The target is a carboxypeptidase regulatory-like domain-containing protein from a Planctomycetales bacterium.

Target sequence: MPLLDRRIGLVIAALIASFAGCGPPEYCRVSGIVTHNGKPVPFLQIRLAPVILDSGRPPLAMSDKDGKFEMTTGRTVGVKNGEYTVHIEDPVAVDGAKTSTDPDYLYCVDKYSPKNSALKLTIDHHLDNFELVLE

Starting minibinder sequence: YDDEYESKILRLEDVSSPDAAAEAFAEEMGVDDDDVDFAQPYDEPDPDDPSRTYTYIFVEGRRPVGGSYKRYRRKYRIRLA

Folding the sequences together gives this model.
């Protein structure tokens, strides 16, 4: 057996072990822009519903006039690492009130509502300038 | 948790910061500060004068009801410096 194969194997194993020793951060920044059909969607409430239910505060954000958002948990920036379902809501929906009557806005709120959403998101590293695509 | 959402409009009050809005919400709802889940500013036009914009703070929290929680929302107008 050639000695070169053993040396290559040791280098590969050392690299794998180095990456295996790094876990995800406990809390990750999650910020970016929410889009539909390549266009920013402003004034959405974004909630991350944990797949493994716990008693913690849900991560929340609201997209601004440019569709930009930054997730917070409580009043602290960041999202605990984990698996989430993305829930979209109109933040002012009460008694027929609506932020927008734009069909694309209404579509996003309906398709990704807490009842209907199947959009999953894994948070295991910082996501800066992340594009949250609502298809 | 109770998965049913109850969203109440929304007393527009002048507050100076997200923390002030969260404190006002907690006091108004009679809840612990830990039950205020979200307070974040955003801008929108004045519905009565579209040439003006206001910064609002959207606040969401929860209140115990019958061994569970219901969610409540408020929108506060932030006073511009």

Every structure and binding outcome described here is computed rather than measured.

## Round 1: positions 38 and 60

What do F38→H and E60→D do to the starting binder? Predicted affinity falls, and the variant has no reliable placement. In the starting design, loop residue F38 lies against target L60, A61 and M62, while strand residue E60 hydrogen-bonds to target Q45 and forms a salt bridge with R47. Histidine is more polar and aspartate has less reach, so either could be responsible.

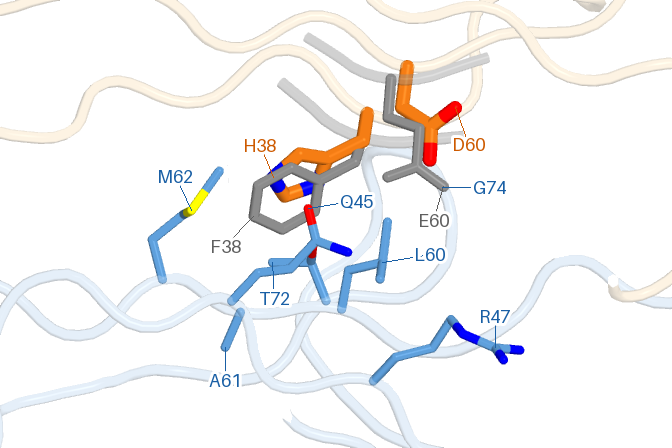
F38→H and E60→D near target Q45, R47, L60 and M62, with old side chains gray, new ones orange and target residues blue. Here and below, any dashes link polar atoms that lie close in one sampled model; only those that persist from model to model count as bonds in the text.

## Round 2: positions 38 and 75

How does the binder fare with F38→S and K75→I? It comes out behind in the prediction, with its position on the target uncertain. Serine offers little to the nonpolar patch that F38 covered. Binder K75 only grazed target V92, but its share of the loss is unknown.

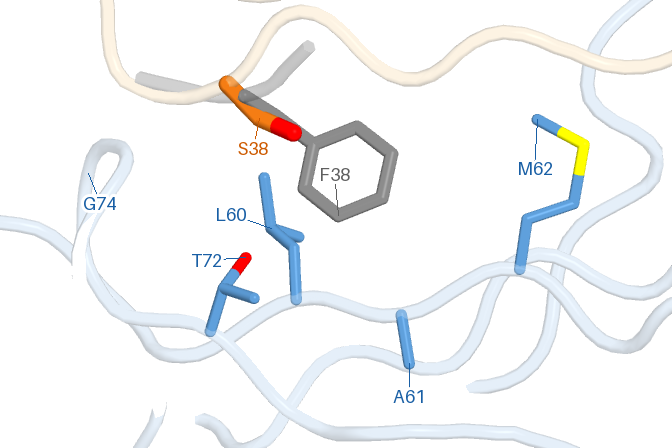
F38→S beside target L60, A61 and M62.

## Round 3: positions 36 and 42

What follows from V36→E and Y42→D? Predicted affinity drops, and no dependable complex emerges. Binder V36 only brushed target R57 and R75, whereas Y42 rested on target F43 and M62. A small, charged aspartate is probably a poor partner for those hydrophobic side chains.

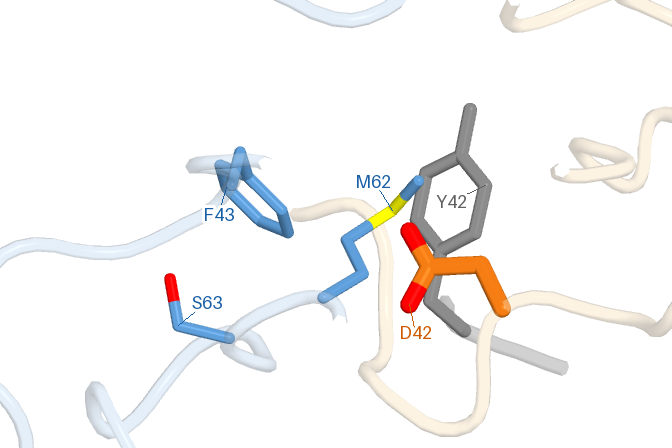
Y42→D near target F43, M62 and S63, with the variant laid onto the earlier pose.

## Round 4: positions 7 and 38

What happens with S7→N and F38→L? The pair comes out ahead in the prediction and becomes the running best.

The binder shifts. L38 leaves the patch F38 occupied, lies against target R75 and makes a backbone-to-backbone hydrogen bond with G74. Where S7 only skimmed the target, N7 hydrogen-bonds to the backbone of target P91 and touches V92. Binder V36 gains a backbone bond to target R57, A39 meets target A61, and Q40 trades its bond to target M62 for contact with E70. The loop may simply sit better this way, though neither swap can be credited alone.

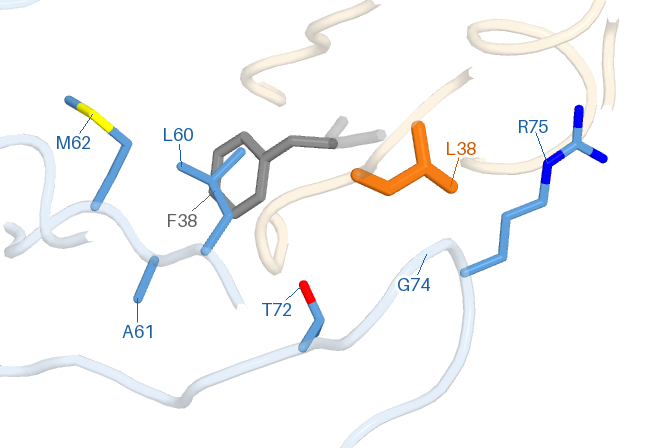
F38→L among target L60, A61, M62, G74 and R75.

## Round 5: positions 33 and 37

Where do D33→N and D37→Y leave the running best? Far ahead of the variant in the prediction, which cannot place the edited binder reliably. Binder D33 formed a salt bridge with target R75, while D37 formed one with R57 and hydrogen-bonded to the backbone of G74. Removing both negative charges probably costs the loop its hold on these arginines.

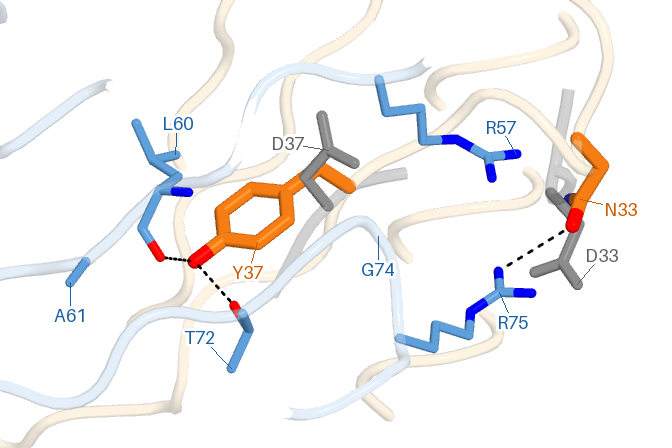
D37→Y and D33→N near target R57, G74 and R75.

## Round 6: positions 54 and 58

What comes of the strand swaps Y54→S and F58→L? Predicted affinity rises sharply, and both are carried forward. Binder position 54 has no lasting target contact before or after. L58 keeps F58's contacts with target Q45, M62 and P91 but gives up target L60, which binder A39 now touches. The smaller hydrophobic side chain may allow a closer fit, although an indirect effect of S54 remains possible.

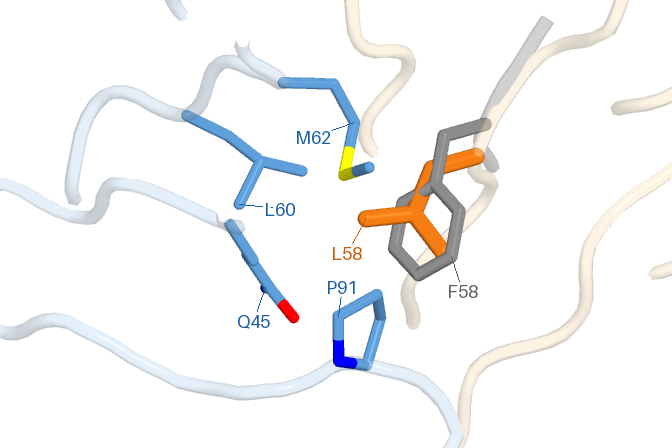
F58→L beside target Q45, L60, M62 and P91.

## Round 7: positions 3 and 73

How does the running best respond to D3→K and R73→M? Its predicted affinity falls steeply. Binder position 3 stays clear of the target. Strand residue R73, despite lying near the like-charged target R47, formed a salt bridge with E89 and hydrogen bonds to Q45 and the P91 backbone. M73 merely brushes Q45 and R47, so the missing charge and hydrogen-bond donors are the likely cause.

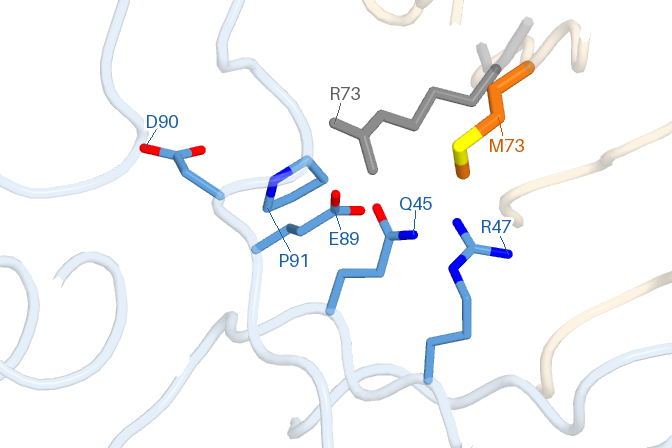
R73→M near target Q45, R47, E89 and P91.

## Round 8: positions 9 and 29

What is the effect of I9→A and M29→F? The variant comes out ahead in the prediction and takes over as the running best. Binder A9 touches target V92, which I9 did not steadily reach, while helix position 29 stays off the interface.

The binder's loop also adjusts. D37 meets target L60 in place of A39, L38 gains a backbone bond to target T72, and Q40 rests against T72 instead of hydrogen-bonding to it. Alanine may let its own loop approach more closely, or F29 may act through the fold.

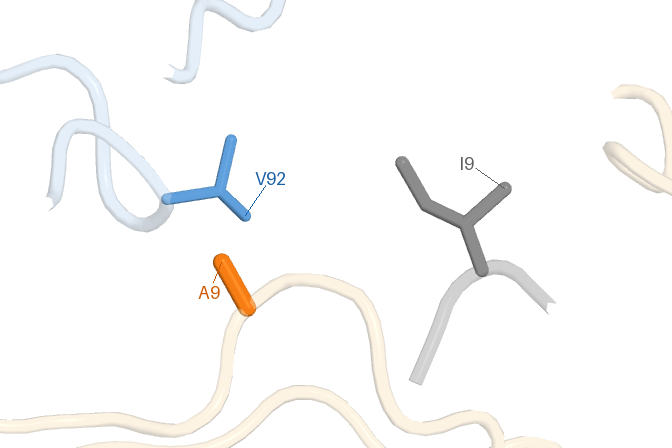
I9→A beside target V92, with the old binder laid onto the new pose.

## Round 9: positions 37 and 42

What do D37→L and Y42→S bring? A large fall in predicted affinity, and no trustworthy binding arrangement. Leucine cannot replace binder D37's salt bridge with target R57, and serine is too small to span target F43, M62 and D64 as Y42 did. Either loss could explain the result.

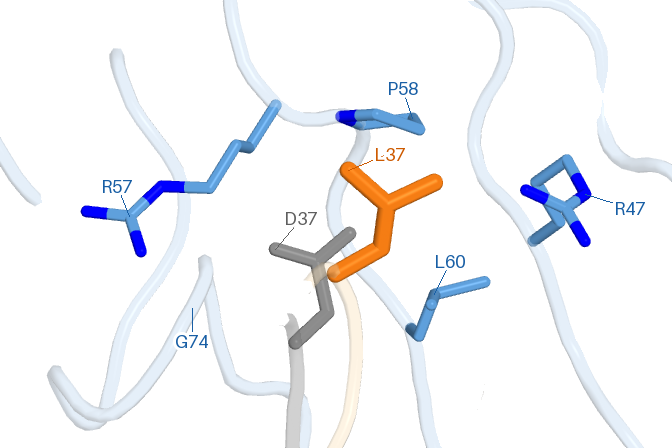
D37→L near target R57, L60 and G74.

## Round 10: positions 6 and 73

How do E6→L and R73→I compare with the running best? They come out behind in the prediction. Binder I73 only grazes target Q45 and P91, without arginine's hydrogen bonds or its salt bridge to E89. Binder A39 replaces D37 against target L60, and Q40 loses target V77. The lost polar bonds are a plausible cause, but position 6 could matter despite making no regular contact.

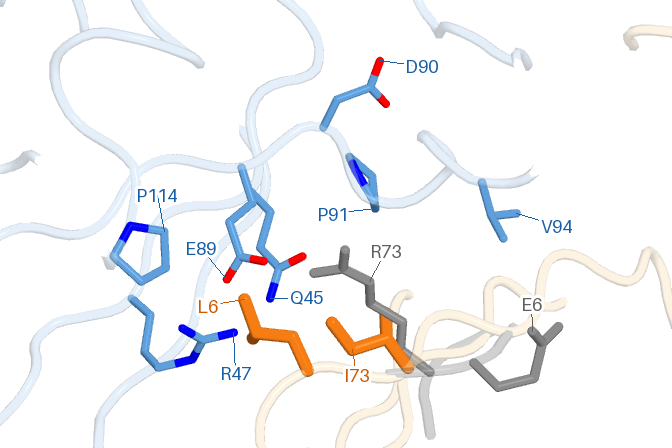
R73→I and E6→L, shown with target Q45, R47, E89, P91 and V94.

## Round 11: positions 39 and 44

What results from A39→L and E44→R? Predicted affinity plunges, and the binder's location becomes uncertain. Binder A39 sat against target A61, where leucine may be too bulky. E44 lay against target F43, and reversing its charge could also contribute.

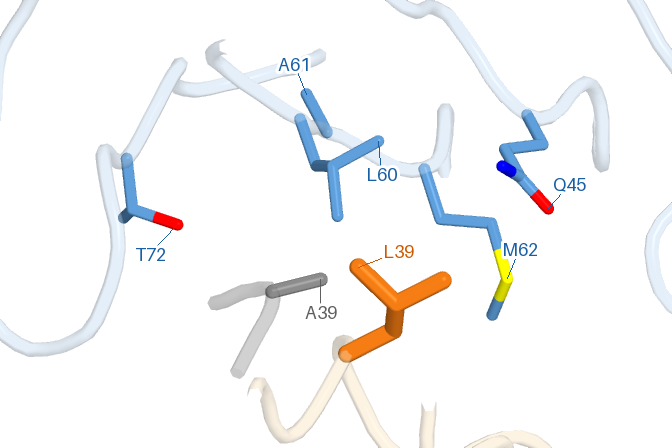
A39→L near target L60, A61 and M62.

## Round 12: positions 2 and 58

What happens after D2→E and L58→P? The variant lands far behind in the prediction, without a credible docked structure. Binder D2 had no stable target contact, but L58 nestled against target Q45, M62 and P91. Proline lacks a backbone NH and tends to disrupt strands, making it the likelier cause.

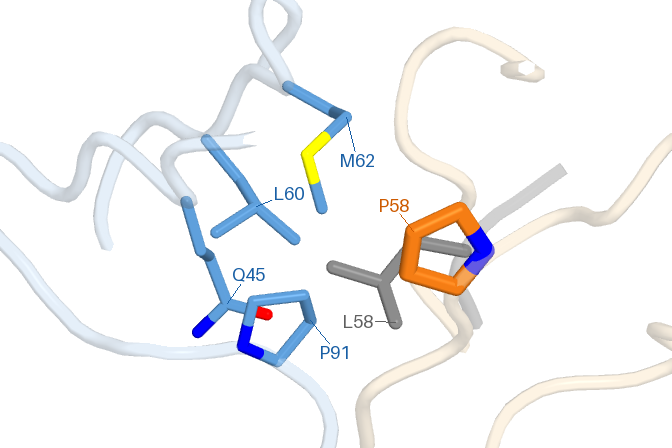
L58→P beside target Q45, M62 and P91.

## Round 13: positions 1 and 7

Where do Y1→F and N7→F take the design? Predicted affinity holds about steady, so the running best stays. Binder F1 picks up a contact with target P114. N7, which by now only brushes target V94, gives way to a phenylalanine with no lasting contact. Both positions appear peripheral.

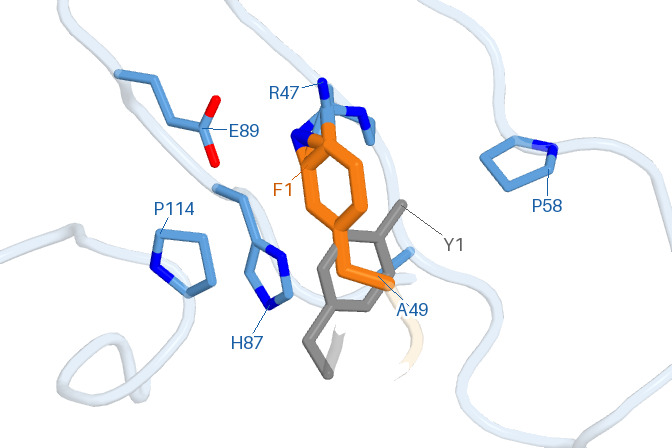
Y1→F with target P114 and nearby R47, H87 and E89.

## Round 14: positions 1 and 7

What about Y1→W with N7→D? The variant comes out level in the prediction and is not adopted. Binder W1 finds no steady partner. D7 rests against target V94, but binder A9 loses target V92, so these small changes may offset each other.

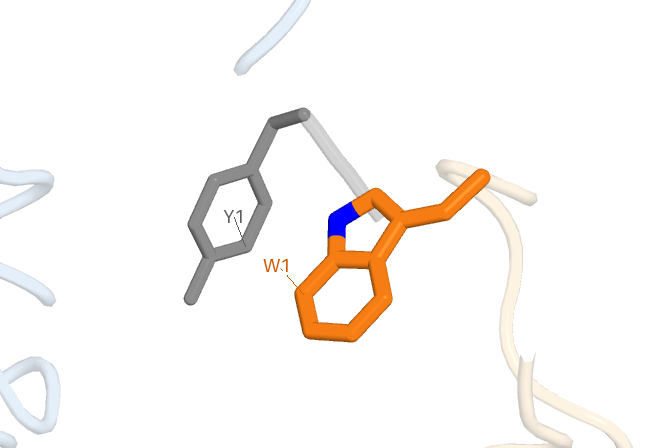
Y1→W, with the old binder laid onto the new pose and no target residue close enough to draw.

## Round 15: positions 22 and 73

How does the binder take A22→L and R73→L? Predicted affinity falls a long way, and the complex cannot be modelled with confidence. Leucine, like methionine and isoleucine, cannot supply binder R73's polar bonds to target Q45, E89 and P91. Helix residue A22 only skimmed target R75, though added bulk there could compound the damage.

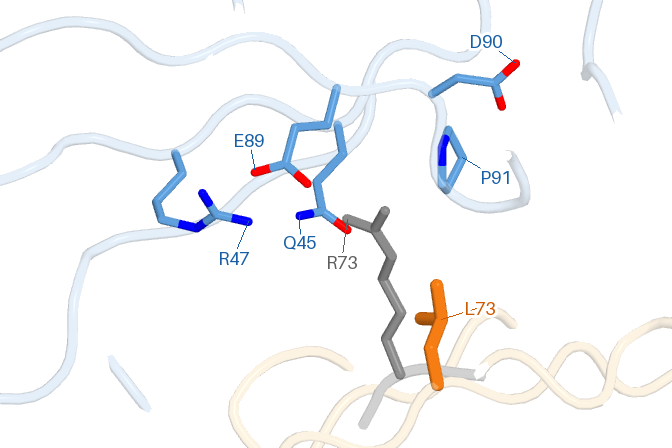
R73→L near target Q45, R47, E89 and P91.

## Round 16: positions 38 and 42

What do L38→I and Y42→F change? The design drops far behind in the prediction. Binder I38 keeps the backbone bond to target G74 and the contact with R75, but loses the bond to T72. F42 still meets target M62 and D64, but no longer F43. Isoleucine's branch beside the backbone may strain the loop, or tyrosine's hydroxyl may help position its ring. Even conservative swaps can be costly here.

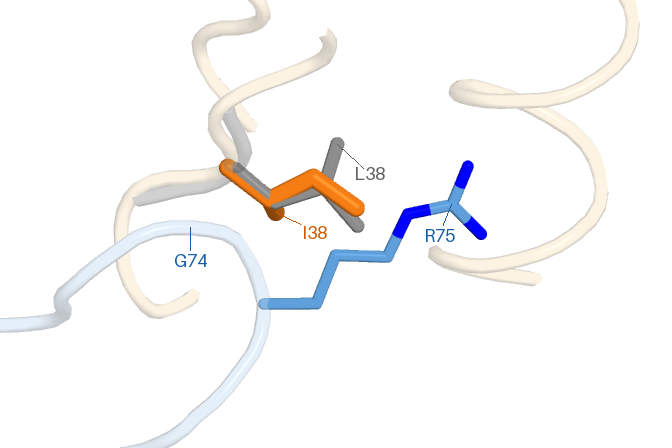
L38→I beside target G74 and R75.

## Round 17: positions 1 and 44

What is the outcome of Y1→T and E44→Q? Predicted affinity is essentially unchanged, and the running best stands. Binder T1 stays off the target, and Q44 touches target F43 as E44 did, suggesting that this contact needs no negative charge. Binder Y5, D37 and Q40 lose contacts with target R47, L60 and V77 respectively, at no evident cost.

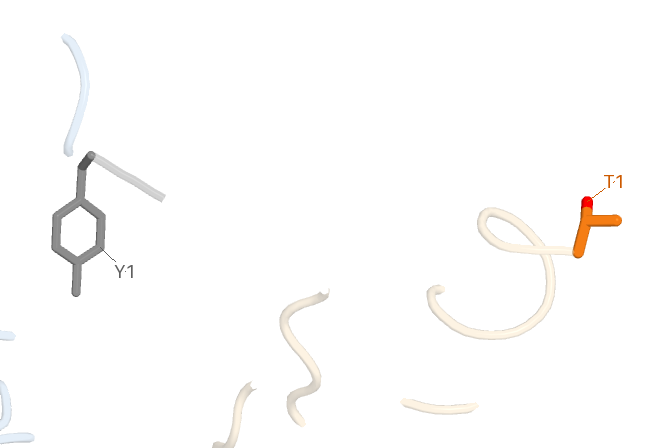
Y1→T, with the old binder laid onto the new pose and no target residue within drawing range.

## Round 18: positions 1 and 6

How do Y1→K and E6→L fare? They come out behind in the prediction. Neither binder position holds a target contact before or after, and binder Q40's loss of target V77 also occurred without penalty in round 17. The contacts do not explain this result, though the added net positive charge might disfavor an arginine-rich target surface.

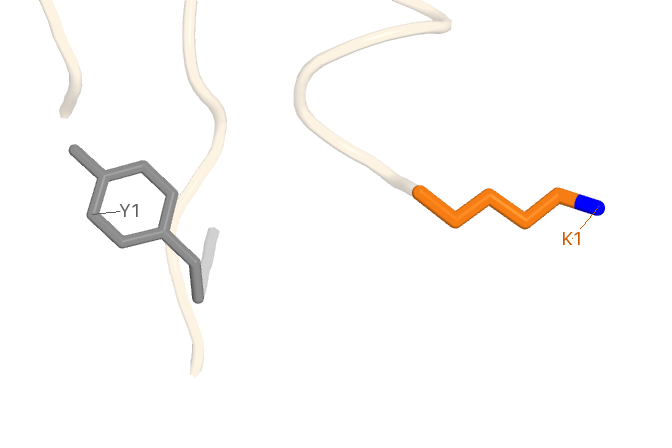
Y1→K, with the old binder laid onto the new pose and no target residue near enough to show.

## Round 19: positions 6 and 37

What follows from E6→F and D37→Q? Predicted affinity declines. Binder Q37 hydrogen-bonds to the backbone of target T72 and G74 and touches L60 and T73, but the salt bridge to R57 is gone. Binder D33 and L38 lose backbone bonds to target R75 and T72 respectively, while A39 gains target L60 and Q40 bonds to T72. The new contacts may not repay the lost ones, although F6, which stays off the target, could share the blame.

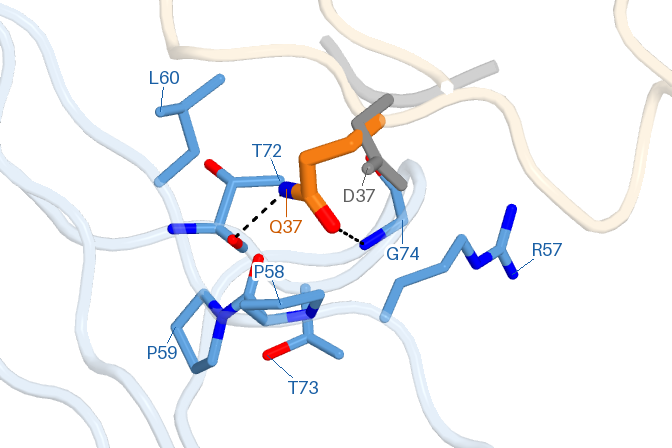
D37→Q near target R57, L60, T72 and G74.

## What this target wants from a binder

The overall best is the round 8 design, carrying S7→N, I9→A, M29→F, F38→L, Y54→S and F58→L. It comes out far ahead of the start in the prediction, with a confidently modelled interface.

Final sequence: YDDEYENKALRLEDVSSPDAAAEAFAEEFGVDDDDVDLAQPYDEPDPDDPSRTSTYILVEGRRPVGGSYKRYRRKYRIRLA

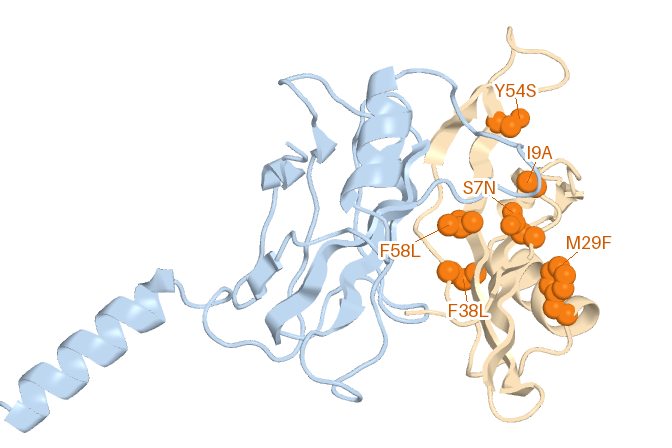
The whole final complex, with the target pale blue, the binder pale orange and side chains that differ from the start as orange spheres.

Because the swaps came in pairs, each preference is an inference. The predictions favor an acidic binder loop, with D33 and D37 pairing with target R75 and R57. That loop also bonds through its backbone at positions 33, 34, 36 and 38, and does best with leucine at 38 and a small alanine at 39 against target A61.

On the binder's strands, they favor Y42 across target F43 and M62, and a moderately sized hydrophobic L58 against target Q45, M62 and P91. Long charged side chains complete the interface: binder E60 reaches target Q45 and R47, and R73 reaches target Q45, E89 and P91.

The predictions disfavor neutralizing binder D37, making 73 hydrophobic, replacing Y42 or L38 even conservatively, enlarging 39 and putting proline at 58. Binder positions 1 and 7 look fairly tolerant, whereas every variant that replaced E6 fell behind despite its lack of steady target contact.